Target, a bacterial 3-keto-5-aminohexanoate cleavage enzyme: MDNKIIITAAITGSVHIPTMSDYLPITPDQIVEDAVVAHEAGAAIAHIHVRNPENGLPTSSPELFMEVCSRIKARCNIVLLPTTGGGMNQTTEEKLIPIKQLKPEMCSFDPAPFNFGIFQLAGRFEKYKYDWEKDYLEMCKNVTFRPTFSDDMIYAKTFLEIETKPELEIYELGHISYVKWLLEENLLKTPVHLQFVFGPMVGWMTPSVKHLVLIHDEAIEVLGENNFTWSVAAGGRFQIPITTTAMAMGAKNVRVGLEDSIYAGKSILAKTSAEQVNIVKRIAKEFSLEPASSDEARQILGLKGLDKVNF

Starting design, a 72-residue minibinder: HGGMTPAEKKARLIELANRLNNYMEDFDYDDDRAIEIFVRALRTAVRALDAGDDIDEDDLDELEALIDELER

Computed backbone of the complex, before any changes:
């Protein structure tokens, strides 16, 4: 297992809008197909958001999550990692409805507040495919993703109850202290799985080798080296350089996918998340790393298995 | 050559790490040679950053040579 790298494909997300790429998966068919093809390329985990099939607006519909997850499970054994991000107008209980219904092997967990600085993209288009797109990009000037400490306790208790392993999304050094706090409350179990998340979005940790070394060192100091596994995700042109740096540092997991970058090269649109999986696979060979299978990822991360999901 | 102080070695490392970060925008991951050099530069940079006060000047020299090649 020391020669294995877990590759997560983040399929569609909620950052990119349909106008940015015709290849962005929108419908359940497109999301399912991109996840299955990413798995065939070597992804062990698929990170899932859903969108309104008619216009691509990100949504938290439990019905769409159930459809997408059950259709992927019918085609391959990939680990499914649905988002808990939800809409900014949803209560914590509403955000948790899809996860409680699915009882997935993994889900995302953002324990700390952060701003989501995608508004700079709003001025780049003279014409949008859909009326919602410009306002969506601009809304982040007026909203913050802001779980309270009480919200975090509700999330963590729920994940323990449904036996779902959270991927803890860490955007800044201080966010690691939330993980330590939840461990002290007996609301998380070691080893935890961390994902260090990097810009270039305004308000996120700026992508650099120095910053990744620093935040990894902080996680060791605060949590203890044997108490976590870790991954990285980075936006845009930094996706591949940051995942490459993580492999150089011994990370167990790296994330690519159309959620984080719509490109497969300078000014070249990626047609599938699998194209980015293949790029990381070629680079992993330089580290003598092979893609972990989904079953190997289950062993490495201590996951409950597909026989215990509710989809 | 010279005996750099720990502070001078850290300053040089920060400068080299910044050059490596600037290269990230131009990384040609269709080029196997560029991948090889970038991987070596990252391994060297990580090793040096982890060294604290014990940065090896040979690592700084190697990192600079690798970055020079990437920047060509």
């Amino acid at each position: 297992m020391d020669n294995k790298i877990i590759i997560t494909a983040a399929i569609t997300g909620s950052v990119h809008i349909p106008t940015m790429s015709d290849y962005l998966p929108i419908t359940p068919d497109q999301i399912v197909e991109d996840a299955v093809v990413a798995h065939e390329a070597g992804a062990a985990i698929a990170h899932i958001h859903v969108r309104n099939p008619e216009n691509g607006l990100p949504t938290s519909s439990p019905e769409l999550f159930m459809e997408v997850c059950s259709r992927i499970k019918a085609r391959c054994n990939i680990v499914l990692l649905p988002t808990t991000g939800g809409g900014m107008n949803q209560t914590t209980e509403e955000k948790l409805i899809p996860i409680k219904q699915l009882k997935p092997e993994m889900c995302s967990f953002d324990p700390a507040p952060f701003n989501f600085g995608i508004f700079q993209l709003a001025g780049r288009f003279e014409k949008y495919k859909y009326d919602w797109e410009k306002d969506y990009l601009e809304m982040c000037k007026n909203v913050t993703f802001r779980p309270t400490f009480s919200d975090d306790m509700i999330y963590a208790k729920t994940f323990l109850e449904i036996e779902t392993k959270p991927e803890l999304e860490i955007y800044e050094l201080g966010h690691i202290s939330y993980v330590k706090w939840l461990l002290e409350e007996n609301l998380l179990k070691t080893p935890v799985h961390l994902q260090f998340v990097f810009g270039p979005m305004v308000g996120w940790m700026t992508p650099s080798v120095k910053h990744l070394v620093l935040i990894h060192d902080e996680a060791i100091e605060v949590l203890g080296e044997n108490n976590f596994t870790w991954s990285v995700a980075a936006g845009g042109r930094f996706q591949i350089p940051i995942t490459t740096t993580a492999m150089a540092m011994g990370a167990k997991n790296v994330r690519v996918g159309l959620e984080d970058s719509i490109y497969a090269g300078k000014s070249i649109l990626a047609k599938t998340s699998a194209e980015q999986v293949n790029i990381v696979k070629r680079i992993a060979k330089e580290f003598s790393l092979e893609p972990a299978s989904s079953d190997e990822a289950r062993q490495i991360l201590g996951l409950k298995g597909l026989d215990k999901v509710n989809f | 050559h010279g005996g750099m102080t720990p502070a001078e070695k850290k300053a040089r490392l920060i400068e080299l790490a910044n050059r490596l970060n600037n290269y990230m925008e131009d990384f040609d991951y269709d080029d196997d040679r560029a991948i090889e050099i970038f991987v070596r530069a990252l391994r060297t940079a990580v090793r040096a950053l982890d060294a604290g006060d014990d940065i090896d000047e040979d690592d700084l020299d190697e990192l600079e040579a690798l970055i020079d090649e990437l920047e060509r």

The site is mostly helical. Target F238, I240, P241, I242, T244, T245 and M249 form a largely nonpolar surface, which extends to V209 and V213 and to I279, I283 and F287. Charged target residues at the site include K210, D217, R237, K266, R282 and E286. The binder meets this surface with helix 1, helix 2 and the loop between them.

All structures and binding effects here come from computation rather than experiment. Each candidate makes substitutions in the working design, the best binder up to that point.

## Candidate 1: N21→R and V39→F

Consider N21→R with V39→F, a pair predicted to worsen binding greatly. On binder helix 1, R21 still lies against target S208, but its hydrogen bond goes to the backbone of target P207 instead of V209. On helix 2, V39 touches target E286 and F287, whereas F39 touches only F287. The ring may be too bulky, though either substitution could be responsible. Neither is kept.

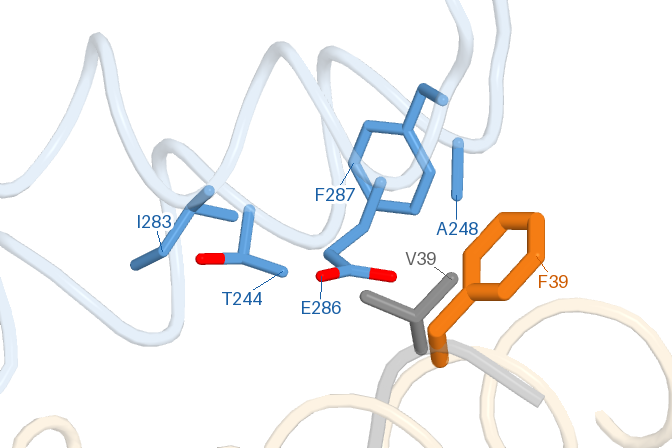
V39→F near target E286 and F287, with the old side chain gray, the new one orange and target residues blue. In every panel, a dashed line is a polar contact in that particular model; some don't hold up in repeat predictions, and the text doesn't count them.

## Candidate 2: I35→L

The I35→L variant is expected to bind far less avidly than the working design. Both side chains rest on target I283 from helix 2, so the contacts do not explain the drop. Isoleucine's branching near the backbone may fit better, and I35 stays.

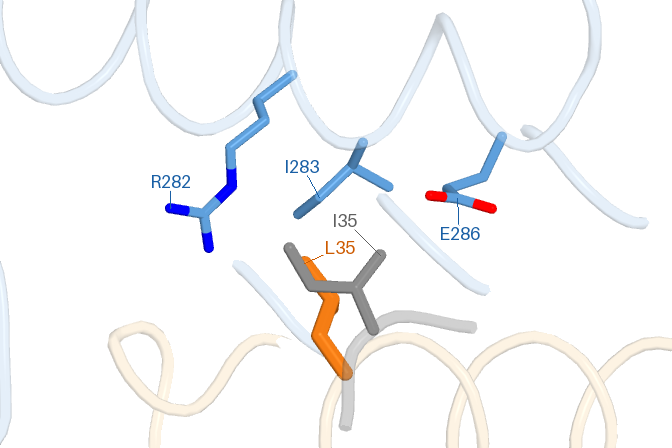
I35→L beside target R282, I283 and E286.

## Candidate 3: I35→M and F38→P

Should the binder carry I35→M and F38→P, its predicted affinity falls sharply. M35 leaves target I283 and only grazes R282, while P38 loses the phenylalanine's hold on target P241 and T244. The binder also sits differently. Proline may distort helix 2, but its effect cannot be separated from the methionine's. Both are dropped.

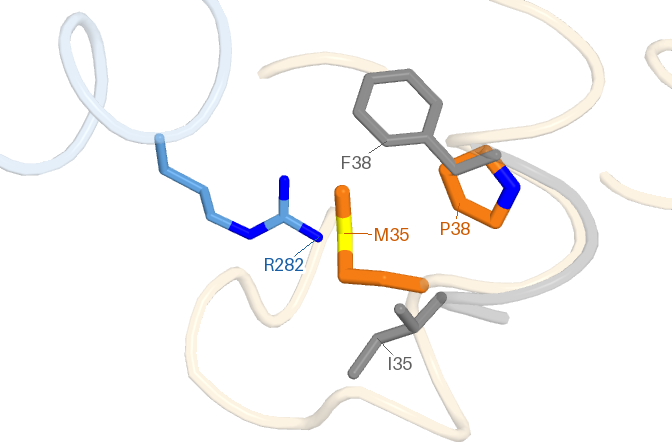
I35→M and F38→P near target R282, with the old binder overlaid on the new pose.

## Candidate 4: Y29→I and F38→H

Consider Y29→I with F38→H, which together weaken modelled binding severely. In the binder loop, Y29 lies against target I240, A264, G265 and I279, and its backbone hydrogen-bonds to target R282. I29 reaches only target I279 and I283. The more polar H38 hardly meets target T244, and binder I35 comes off target I283. Lost aromatic packing at either position is a plausible cause, and the working design is unchanged.

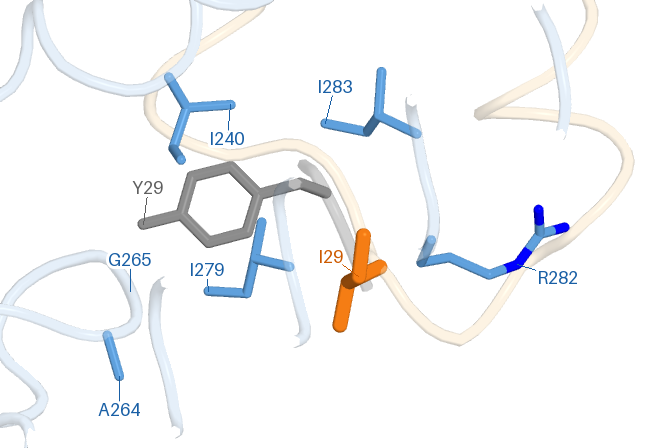
Y29→I among target I240, A264, G265, I279 and I283.

## Candidate 5: M24→F and V39→A

The variant with M24→F and V39→A is predicted to bind less avidly than the working design. On helix 1, F24 keeps target F238 and P241 but misses I242, which the flexible methionine reaches. A39 still touches target E286 and F287. Binder I35 and E36 gain contact with target R282 and E286 respectively, while binder Y29 loses its backbone hydrogen bond. Either substitution could account for the decline, and neither is carried forward.

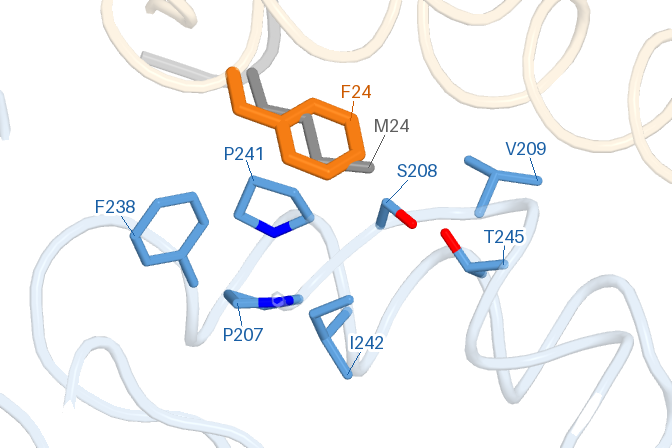
M24→F beside target F238, P241 and I242.

## Candidate 6: E25→I

Should the binder carry E25→I, its computed affinity falls. Isoleucine still lies against target R237 and F238 but cannot form glutamate's salt bridge to R237. Neighbouring binder M24 also loses target F238. Both losses may contribute, and E25 stays.

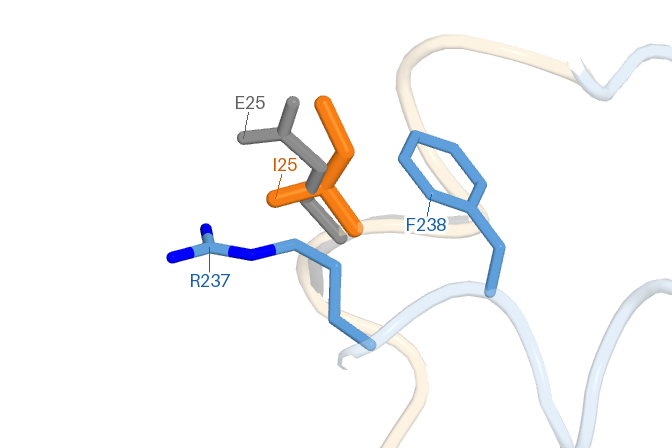
E25→I next to target R237 and F238.

## Candidate 7: L49→P

Consider L49→P, which is expected to make binding much worse. L49 covers target V209 and V213, whereas proline retains only V213. Lacking a backbone NH, proline probably also unsettles helix 2. A new hydrogen bond from binder R43 to the backbone of target E286 does not compensate, and the substitution is discarded.

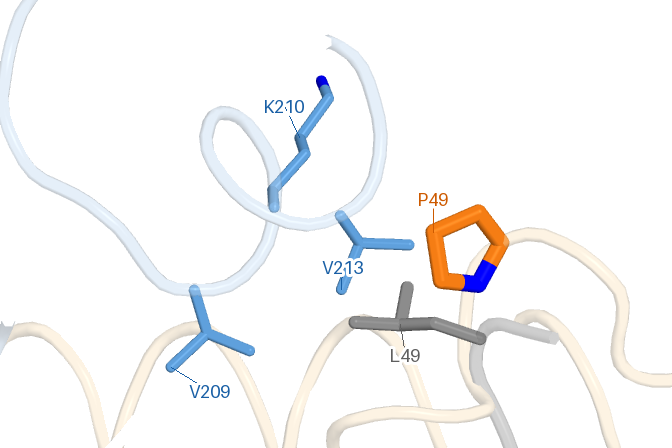
L49→P near target V209, K210 and V213.

## Candidate 8: E25→L and F27→Y

The variant with E25→L and F27→Y is modelled as binding less avidly than the working design. L25 stays against target R237 and F238 without the salt bridge, and binder M24 again loses target F238. Y27 touches target I240 and P241 just as phenylalanine does. The resemblance to candidate 6 suggests a cost at position 25, leaving tyrosine's own effect unknown. Neither is kept.

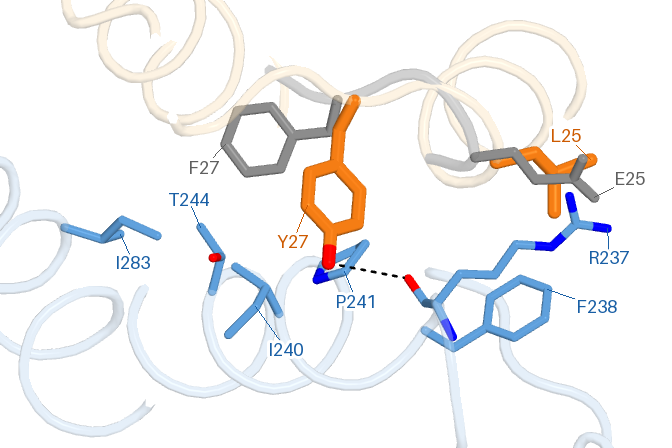
E25→L and F27→Y with target R237, F238, I240 and P241.

## Candidate 9: N21→I

Should the binder carry N21→I, its predicted affinity drops steeply. Isoleucine gives up target S208 and the hydrogen bond to the V209 backbone for nonpolar contact with V209 and F238. Binder I14 gains target K210, but binder M24, F27 and L42 lose target F238, I240 and T245 respectively. The small, polar asparagine may help seat the wider interface, and it is retained.

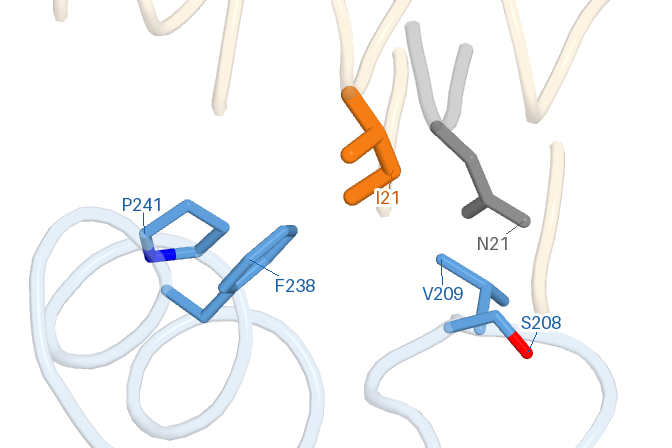
N21→I among target S208, V209, F238 and P241.

## Candidate 10: F27→R

Consider F27→R, which is computed to worsen binding. The loop phenylalanine rests on target I240 and P241, whereas arginine merely brushes target G265 and K266. Binder D28 gains a hydrogen bond to the target K266 backbone, but binder N21 loses its bond to target V209, and binder M24 and Y29 lose target F238 and A264 respectively. A charged side chain seems a poor replacement on this nonpolar patch, and F27 stays.

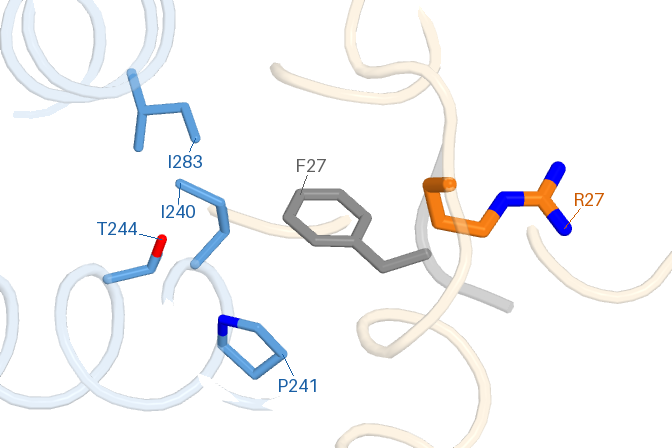
F27→R near target I240, P241, T244 and I283.

## Candidate 11: F27→A

The F27→A variant is expected to bind less avidly than the working design. Alanine makes no lasting contact with the target. Binder M24 and Y29 lose the same packing as in candidate 10, and binder D26 loses its salt bridge to target K266. Since both alanine and arginine fall short, the missing ring is the likely common cause. F27 is again retained.

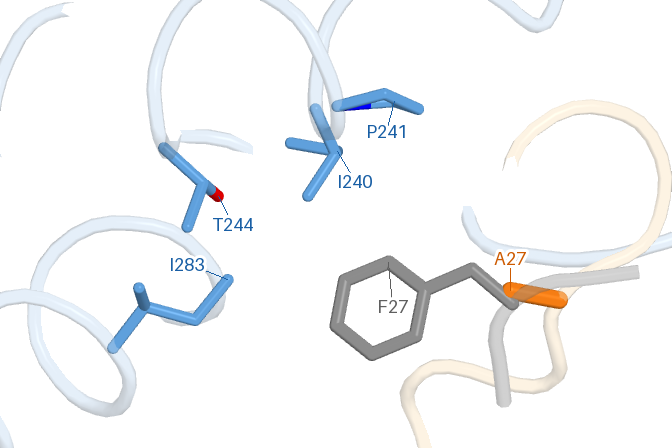
F27→A near target I240, P241, T244 and I283.

## Candidate 12: V39→I

Should the binder carry V39→I, its predicted affinity rises. I39 keeps target E286 and F287, and farther along helix 2, V46 gains target V213. Isoleucine adds a carbon while preserving valine's branching, so it may fill the space more snugly. This fits the earlier phenylalanine and alanine results, although each came with another substitution. This candidate becomes the working design.

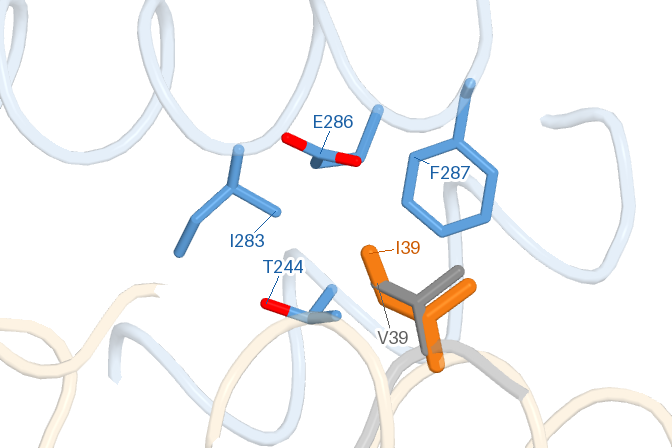
V39→I beside target T244, I283, E286 and F287.

## Candidate 13: I14→E and V46→I

Consider I14→E with V46→I, a pair predicted to improve binding. On helix 1, I14 scarcely reaches target K210, whereas E14 forms a salt bridge with it. On helix 2, I46 keeps target M249 and trades V213 for A248. Charge pairing and fuller nonpolar packing could each help, but neither is tested alone. Both substitutions join I39 in the working design.

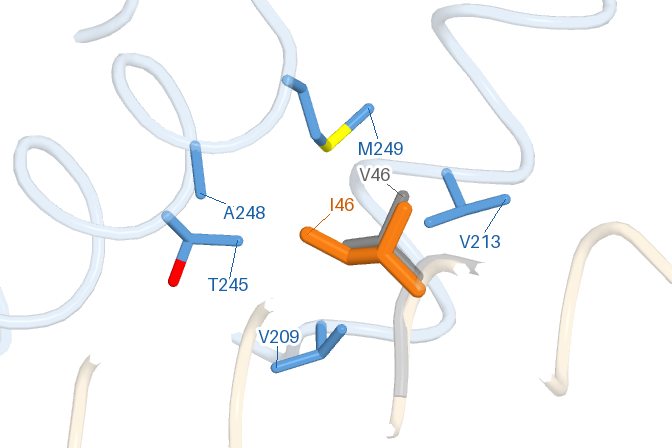
V46→I among target V213, T245, A248 and M249.

## Candidate 14: Y29→Q

The Y29→Q variant is expected to bind less avidly than the working design. Glutamine keeps contact with target I240, A264, G265 and I279, along with the backbone hydrogen bond to target R282. It bonds to the backbone of target A264, where the working design's tyrosine bonds to that of G265. Such similar contacts explain little, though a broad, rigid ring may pack better than a flexible amide side chain. Y29 stays.

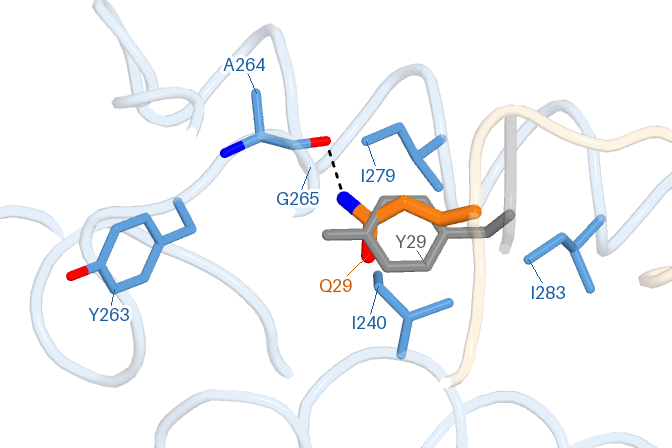
Y29→Q among target I240, A264, G265 and I279.

## Candidate 15: R43→K

Should the binder carry R43→K, its modelled affinity holds about steady. Both long, positively charged side chains lie against target F287, which suggests that arginine's guanidinium group is not essential here. The working design keeps R43.

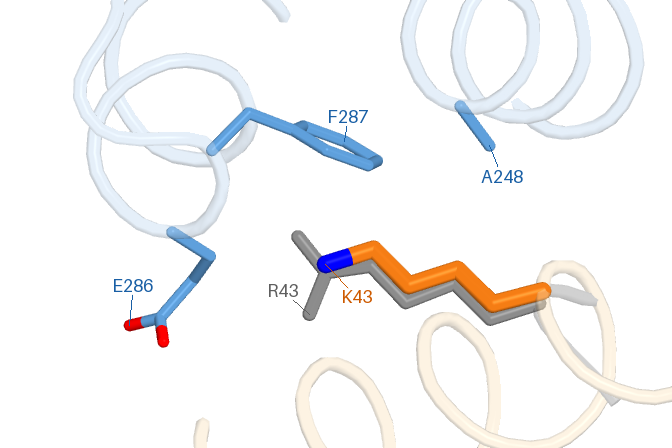
R43→K near target A248, E286 and F287.

## The resulting design

The best design overall is candidate 13, which carries I14→E, V39→I and V46→I: HGGMTPAEKKARLEELANRLNNYMEDFDYDDDRAIEIFIRALRTAIRALDAGDDIDEDDLDELEALIDELER

It is predicted to bind far better than the starting design, and its interface is modelled with confidence.

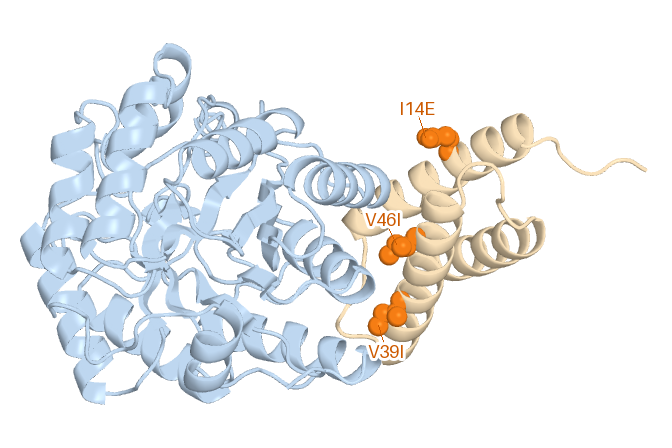
The final complex, with the target pale blue, the binder pale orange and the side chains from I14→E, V39→I and V46→I as orange spheres.

## What this target wants from a binder

The predictions favor a nonpolar core with aromatic side chains in the binder loop: F27 on target I240 and P241, and Y29 among target I240, A264, G265 and I279. Binder M24, F38 and L42 complete the cover around target P241 to T245, although none is varied alone. Along helix 2, isoleucine is favored at binder position 35 against target I283 and at position 39 against target E286 and F287. Binder L49 supplies nonpolar contact with target V209 and V213. Binder I46 on target A248 and M249 is favored jointly with an acidic E14 opposite target K210.

The predictions also favor keeping binder N21 and E25 polar, though their starting hydrogen bond and salt bridge are absent from the final model, so those bonds may not be the whole reason. Binder position 43 accepts arginine or lysine. The computed results argue against proline in helix 2, removing the loop's aromatic rings, and aliphatic replacements at binder positions 21 and 25. They also caution against treating similar side chains as interchangeable, since even I35→L carries a large predicted cost.